# Minibinder design against Treponema hydroxymyristoyl-ACP dehydratase

The target is hydroxymyristoyl-ACP dehydratase from Treponema sp.

Target sequence: MCANLHSIQNERIVSQSSDAQSKTKSVCLEVFISPESDFFDGHFPAFKLFPAVAQIYLVDRFAKKYLGLEGFAKEIKRVKFPSPVMPGATVLLSLEQDLLSGTLSFSLCDSVQKDKVYSSGTAVL

Starting binder: PKLTDEFFKEVSELAEKVQNGDEEAFQKLYNILKETESDSDILLILLQIHKKTNGRVMERFGEFEYKPDPSYKEYLKEYQ

In silico complex, binder last:
Amino acid sequence: MCANLHSIQNERIVSQSSDAQSKTKSVCLEVFISPESDFFDGHFPAFKLFPAVAQIYLVDRFAKKYLGLEGFAKEIKRVKFPSPVMPGATVLLSLEQDLLSGTLSFSLCDSVQKDKVYSSGTAVL
Amino acid sequence: PKLTDEFFKEVSELAEKVQNGDEEAFQKLYNILKETESDSDILLILLQIHKKTNGRVMERFGEFEYKPDPSYKEYLKEYQ
């Protein structure tokens, strides 16, 4: 199995925090969406897009890696994909776990044009 | 479908068979996705297939992925 097959491992921590009083954990990651990623395979011969499932895959993997979650949701509320992610984009991936409500809020936005939202939603843990 | 642990186990078993060339398993997964009404449930099923196969069969399920809306044409002008 190729080590970089459907894998993005170039993330950089922008911020990470844990607040015991509010019982939240959060992390924000800068992630480069390499044009060489095979997540783009079959996602439109004339116009490559980083698919929705790839975005959720990153949320799942980084929630495990940086927040210690063992499983991902069996339900996602209010998931939205307002803008397509182009190859070569650098995104900010934000995760916030609310330990009291058992939810994980997530968003991906452009690292430069931060009002450009690629995806957002809430996973019920 | 109800997204139970047993359901995801079945999805994973079918996904592994698809990766190994089983066309009946592909048709079963395709029908599961086609009959799923919730976009978030479709996404979670696709995620399970991706995780089990390390992404190798995802191109076969492309019609269930998010399709770009009309705004993607503006990105074409910038991304050539």

Every structure here is modeled, and every binding outcome is a prediction from those models rather than a measurement.

## Round 1: L44->F, E65->Q, Y72->E

Honestly, this mutant looks like a large step backward in predicted binding. In the starting design, binder L44 rests on target F72 and K74 through I76, E65 on target H43 and P51, and Y72 on target P84. The mutant yields no reliable pose, and no single replacement can be blamed.

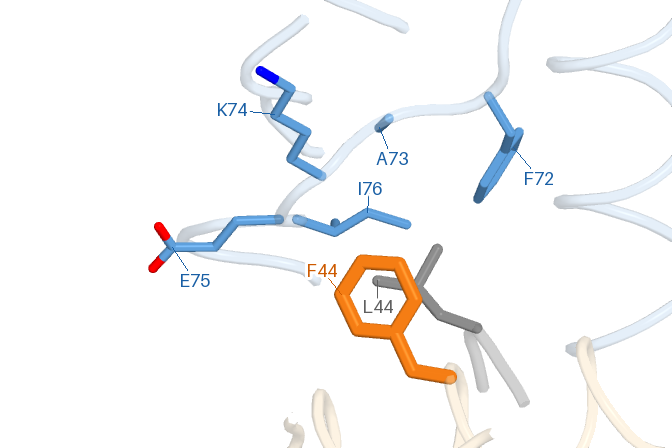
Binder L44->F beside target F72 through I76, with the old side chain gray, the new one orange and target residues blue. Here and below, any dashes link polar atoms that lie close in one sampled model; only those that persist from model to model count as bonds in the text.

## Round 2: F8->V

Introducing F8->V leaves predicted affinity about unchanged. Binder F8, in helix 1, only grazes target K74, and valine makes no lasting contact, so the ring probably adds little.

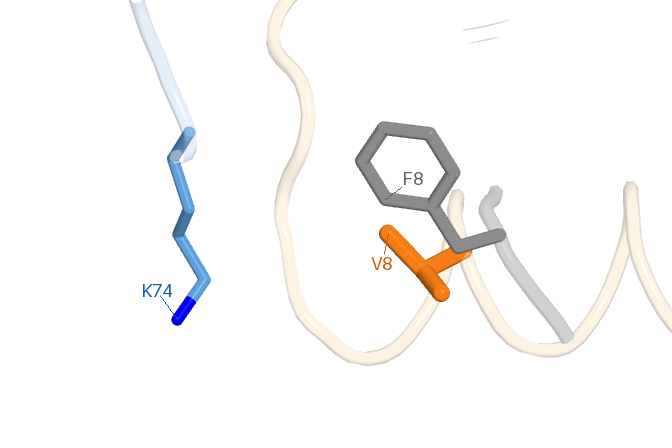
Binder F8->V near target K74.

## Round 3: L44->V

The L44->V variant is dropped, as it is predicted to bind worse. No dependable pose emerges. Shorter, beta-branched valine may fail to reach from helix 3 across the target strand that leucine covers.

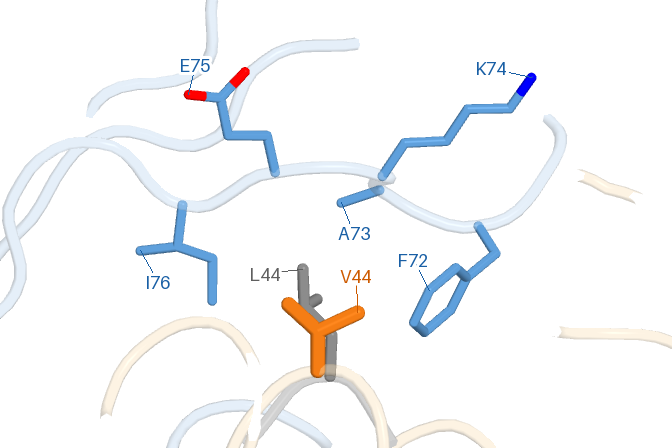
Binder L44->V beside target F72 through I76.

## Round 4: P68->F

The P68->F mutant looks like an improvement in the model and becomes the working design. Proline, at the end of binder helix 4, has no steady partner, whereas phenylalanine lies against target F81. This aromatic packing plausibly outweighs a few contacts lost along helix 3.

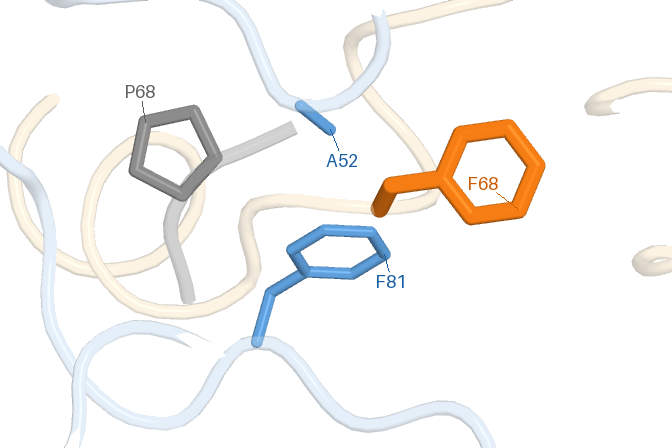
Binder P68->F near target A52 and F81, with the old binder laid onto the new pose.

## Round 5: L47->K, Y72->R

Introducing this pair sharply lowers predicted affinity. Binder L47 sits against target I56, Y57 and F72. Lysine forms a salt bridge with target D60, but binder K51 loses its own bridge to that residue. Binder R72 also gives up tyrosine's contact with target F47. Either charge may suit its hydrophobic surroundings poorly.

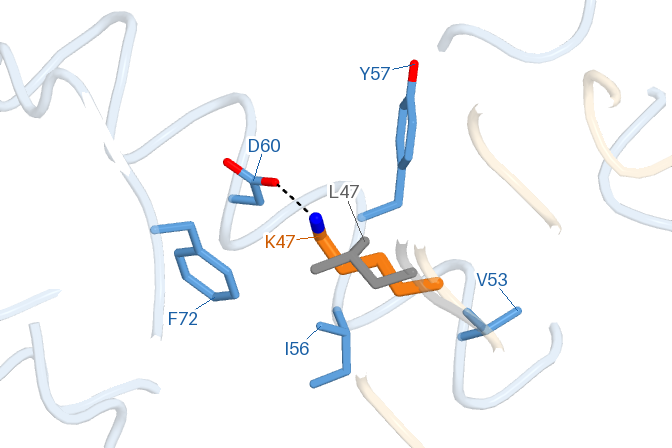
Binder L47->K among target V53, I56, Y57, D60 and F72.

## Round 6: S40->F, N54->R

This variant is dropped, with far weaker predicted binding. Binder S40 hydrogen-bonds to the backbone of target I76. Phenylalanine cannot, and presses against target I56, A73 and I76 instead. In the binder loop, R54 trades asparagine's packing on target L5 for glancing contacts. The pose shifts, and binder L44 and L47 lose partners, perhaps through crowding.

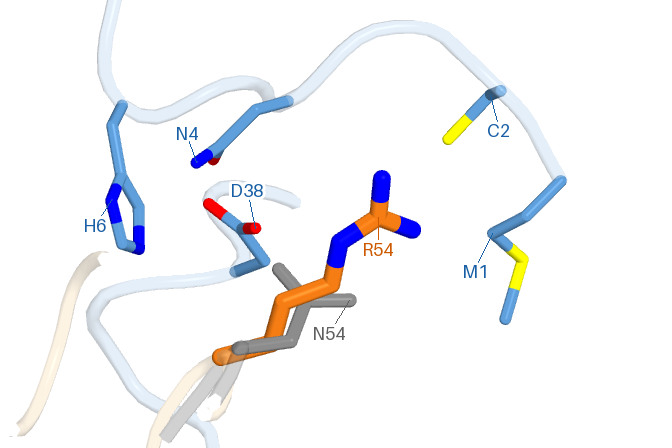
Binder N54->R near target M1, C2, N4, H6 and D38, with the old binder laid onto the new pose.

## Round 7: S40->V, K51->Y

This mutant looks like a major setback for predicted binding. The model settles on no trustworthy pose. Valine lacks the hydroxyl that binder S40 can offer target I76, and tyrosine lacks the charge that pairs binder K51 with target D60. Either loss could matter.

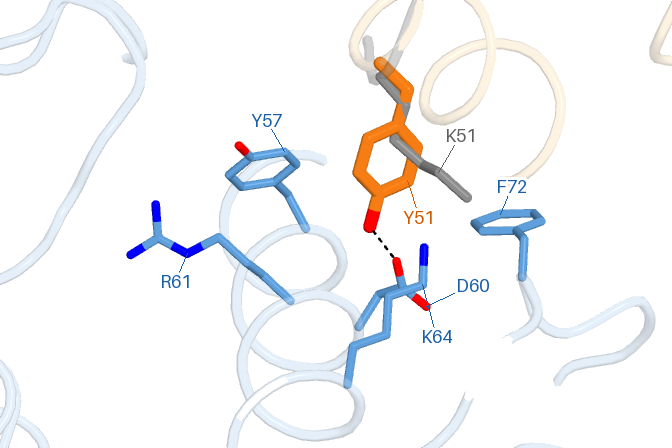
Binder K51->Y near target Y57, D60, R61, K64 and F72.

## Round 8: E65->R, D69->P

Introducing these replacements decreases predicted affinity. Binder E65 hydrogen-bonds to target H43 and the backbone of A52 and V53, while arginine only leans on H43. Binder D69 brushes target L49 and P84. Proline reaches target F81 instead, but may constrain the loop unfavorably.

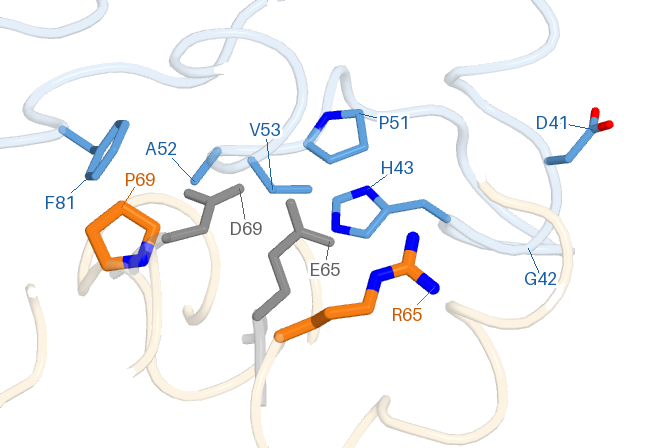
Binder E65->R and D69->P near target D41 through H43, P51 through V53, and F81.

## Round 9: K51->E, D69->S, Y72->H

This variant is set aside, with weaker predicted binding. Binder E51 replaces the salt bridge to target D60 with a likely repulsion. Binder S69 stays peripheral, and H72 loses tyrosine's contacts with target F44 and F47 while meeting A52 and P84. Their separate effects are unknown.

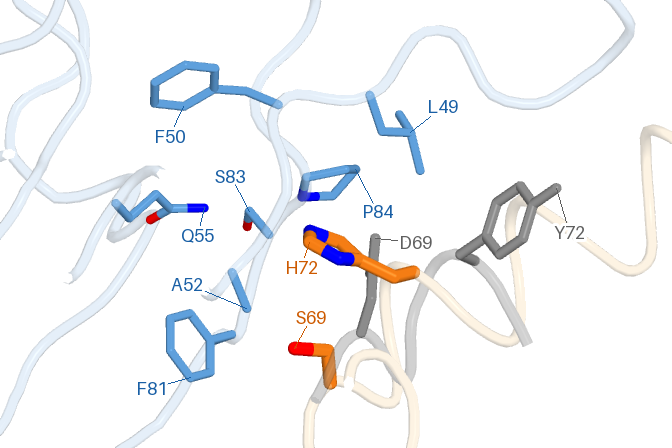
Binder Y72->H and D69->S near target L49, F50, A52, Q55, F81, S83 and P84.

## Round 10: K51->M, S71->R

This mutant looks like a step backward in the model. Binder M51 keeps lysine's packing on target Y57 but cannot pair with D60. Binder position 71 touches target P84 before and after, so the lost salt bridge is the likelier cause.

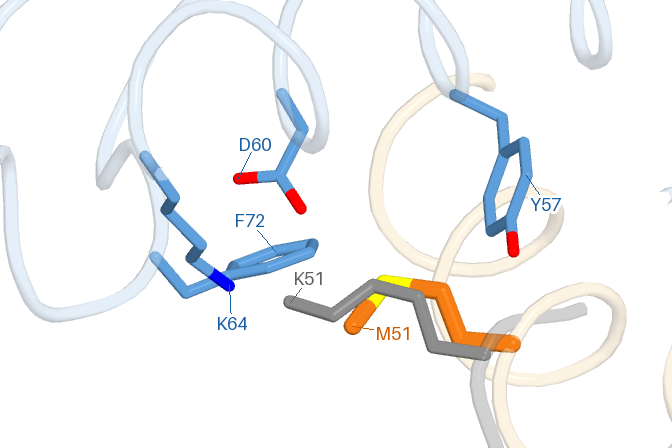
Binder K51->M near target Y57, D60, K64 and F72.

## Round 11: E65->F

Introducing E65->F reduces predicted affinity. The ring touches target H43 and V53 but gives up glutamate's hydrogen bonds and its contact with target P51. In this setting, the new packing apparently falls short.

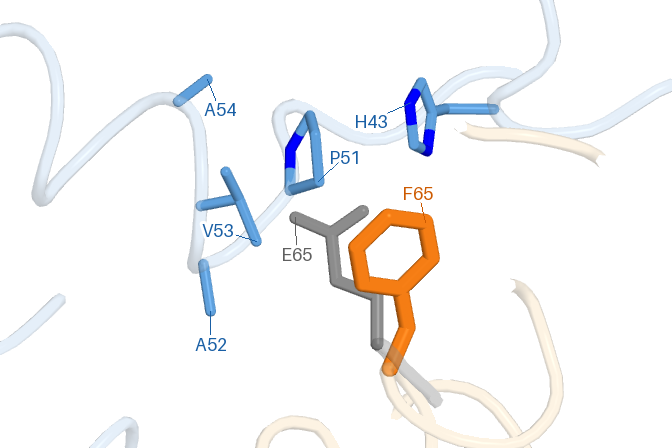
Binder E65->F near target H43 and P51 through A54.

## Round 12: E65->R

The E65->R variant brings no predicted gain or loss and is not kept. Arginine also loses glutamate's hydrogen bonds, touching only target H43, while binder L44 gains target F72 and A73. Those bonds therefore seem dispensable, and the decline in round 8 points to D69->P or the combination.

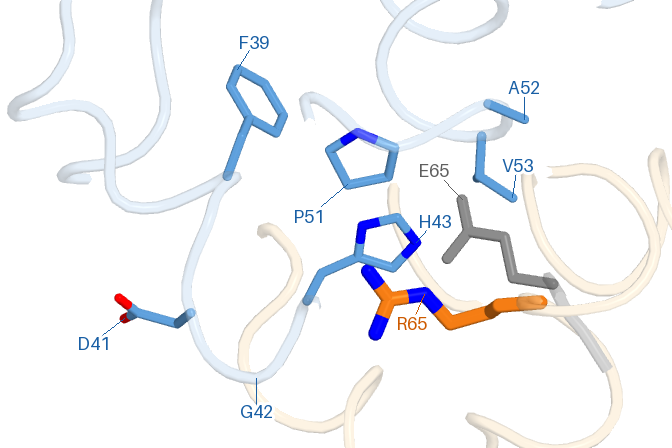
Binder E65->R near target F39, D41 through H43, and P51 through V53.

## Round 13: S40->H

The S40->H mutant looks much worse in predicted binding. Histidine keeps the hydrogen bond to the backbone of target I76 and adds contacts with K77 and V79. Elsewhere, binder H50 loses target Y57, and E65 loses P51 and A52. Together with rounds 6 and 7, this suggests that serine's small size matters.

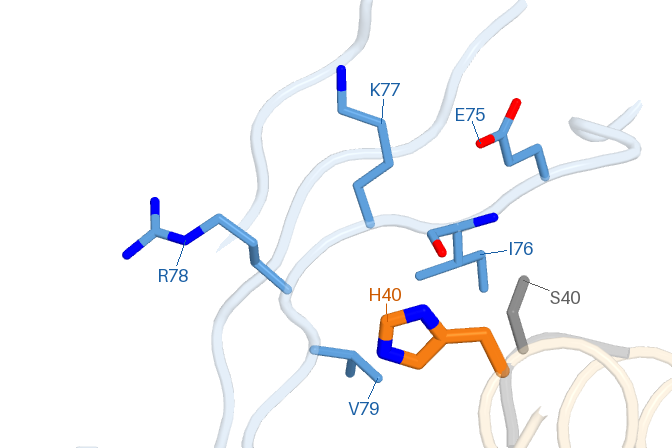
Binder S40->H beside target E75 through V79.

## Round 14: H50->W, E59->K, G62->R

Introducing these three increases predicted affinity, and they enter the working design. Binder W50 retains histidine's contacts with target F39, V53 and Y57, lets go of H6, and adds H43, P51 and A54. In helix 4, K59 loses glutamate's contact with target G42, while R62 reaches target F44 and P45, which glycine did not. Broader packing may explain the gain, though no replacement is tested alone.

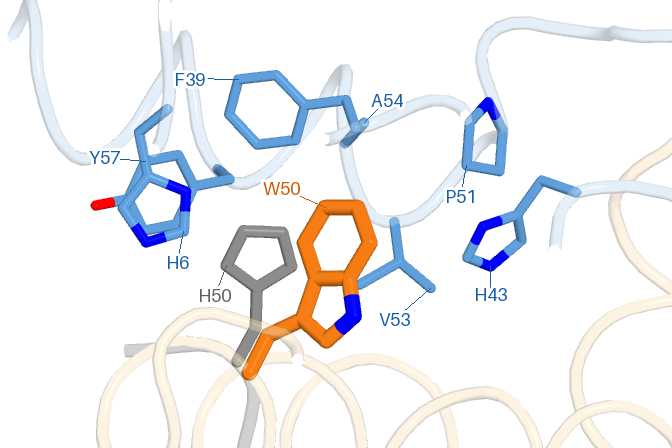
Binder H50->W among target H6, F39, H43, P51, V53, A54 and Y57.

## Round 15: L44->F

The L44->F variant is dropped, as it is predicted to bind far worse. The ring keeps most of leucine's partners but loses target E75, and binder L46 parts from target V53. With valine also unfavorable, this site seems to need leucine's particular shape.

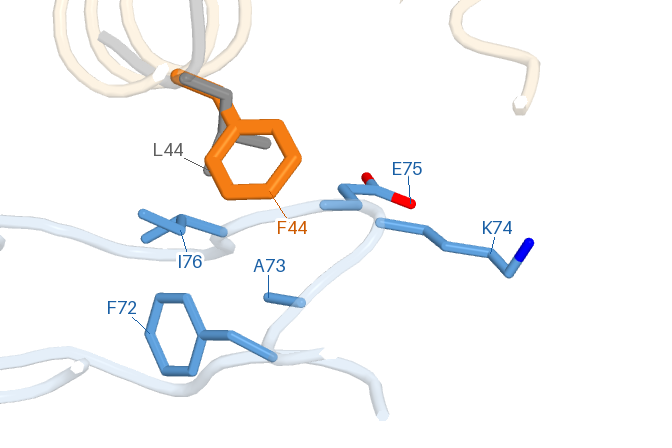
Binder L44->F against target F72 through I76.

## Round 16: D69->Y, Y79->F

This mutant looks like a wash in the model and is not kept. Binder D69 contacts target F44 and hydrogen-bonds to the A52 backbone. Tyrosine instead bonds to target Q55 and the F50 backbone, and rests on A52 and P84. Binder F79 gains target F47, but W50 loses target H43 and P51, so the changes may cancel.

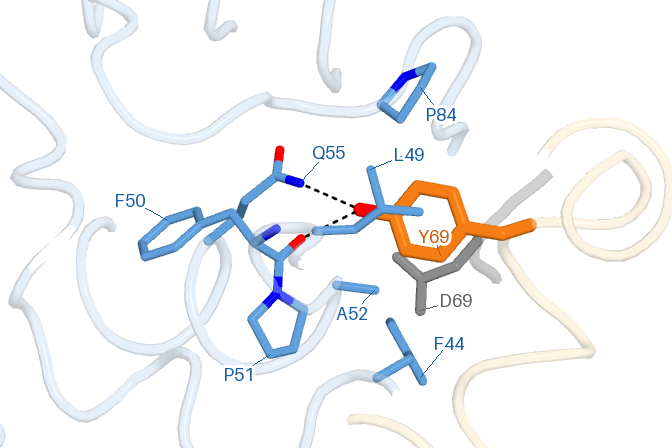
Binder D69->Y near target F44, L49 through A52, Q55 and P84.

## Round 17: E65->F

Introducing E65->F now leaves predicted affinity about the same, and the working design stands. Since round 14, binder E65 has lacked its hydrogen bonds to the target backbone. The ring also fits more broadly than in round 11, against target H43, F44, P51 and V53, which may make the exchange even.

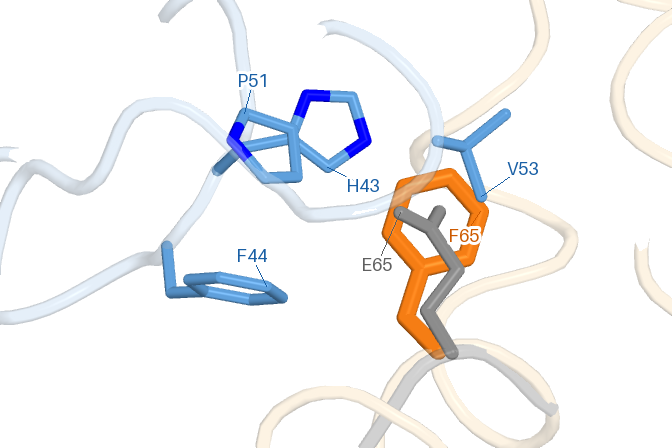
Binder E65->F among target H43, F44, P51 and V53.

## Round 18: E65->F, E78->I

This variant is a keeper, predicted to bind better. Binder F65 again exchanges glutamate's hydrogen bond to target H43 for the packing seen in round 17. Since that alone is neutral, the gain points to E78->I or the pairing. The contacts do not explain it, as neither residue at binder position 78, in helix 5, steadily touches the target.

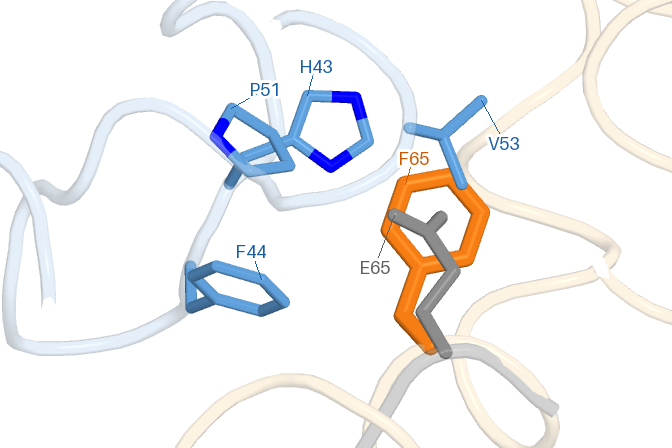
Binder E65->F, modeled together with E78->I, among target H43, F44, P51 and V53.

## The final design

The round 18 design is the best overall, with a confidently modeled interface and far better predicted binding than the start. It carries H50->W, E59->K, G62->R, E65->F, P68->F and E78->I.

Final binder: PKLTDEFFKEVSELAEKVQNGDEEAFQKLYNILKETESDSDILLILLQIWKKTNGRVMKRFREFFYKFDPSYKEYLKIYQ

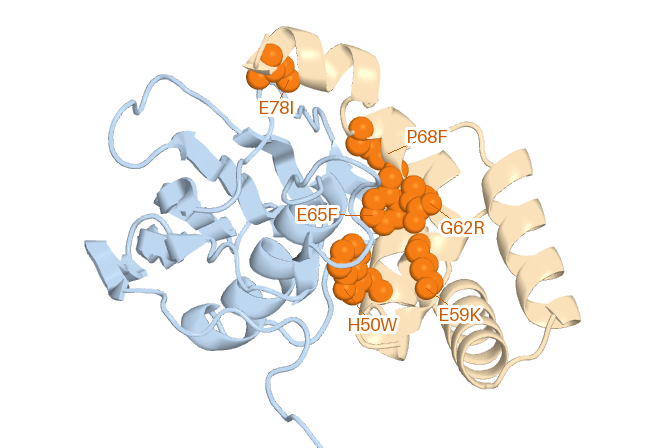
The final complex, with the target pale blue, the binder pale orange and side chains that differ from the start as orange spheres.

## What the target wants

The predictions favor a hydrophobic core on binder helix 3. L43, L46 and L47 cover target V53, I56, Y57, F72 and F81, while L44 lies along target F72 through I76. Around this core, they favor a small hydrogen-bonding serine at binder position 40 and a lysine at 51 to pair with target D60.

On binder helix 4, phenylalanine at 68, against target F81, is the only replacement that improves predicted binding alone. Binder W50, R62 and F65 spread over the target surface around H43, F44 and P51, but are favored only in combinations. Binder tyrosines 72, 75 and 79 cover target F47 and M86.

The models argue against enlarging binder S40 or resizing L44. Variants that remove the positive charge at 51, put lysine at 47 or proline at 69, or replace Y72 also fare worse, though always alongside other changes. Added contacts help in these predictions only when the rest of the interface accommodates them.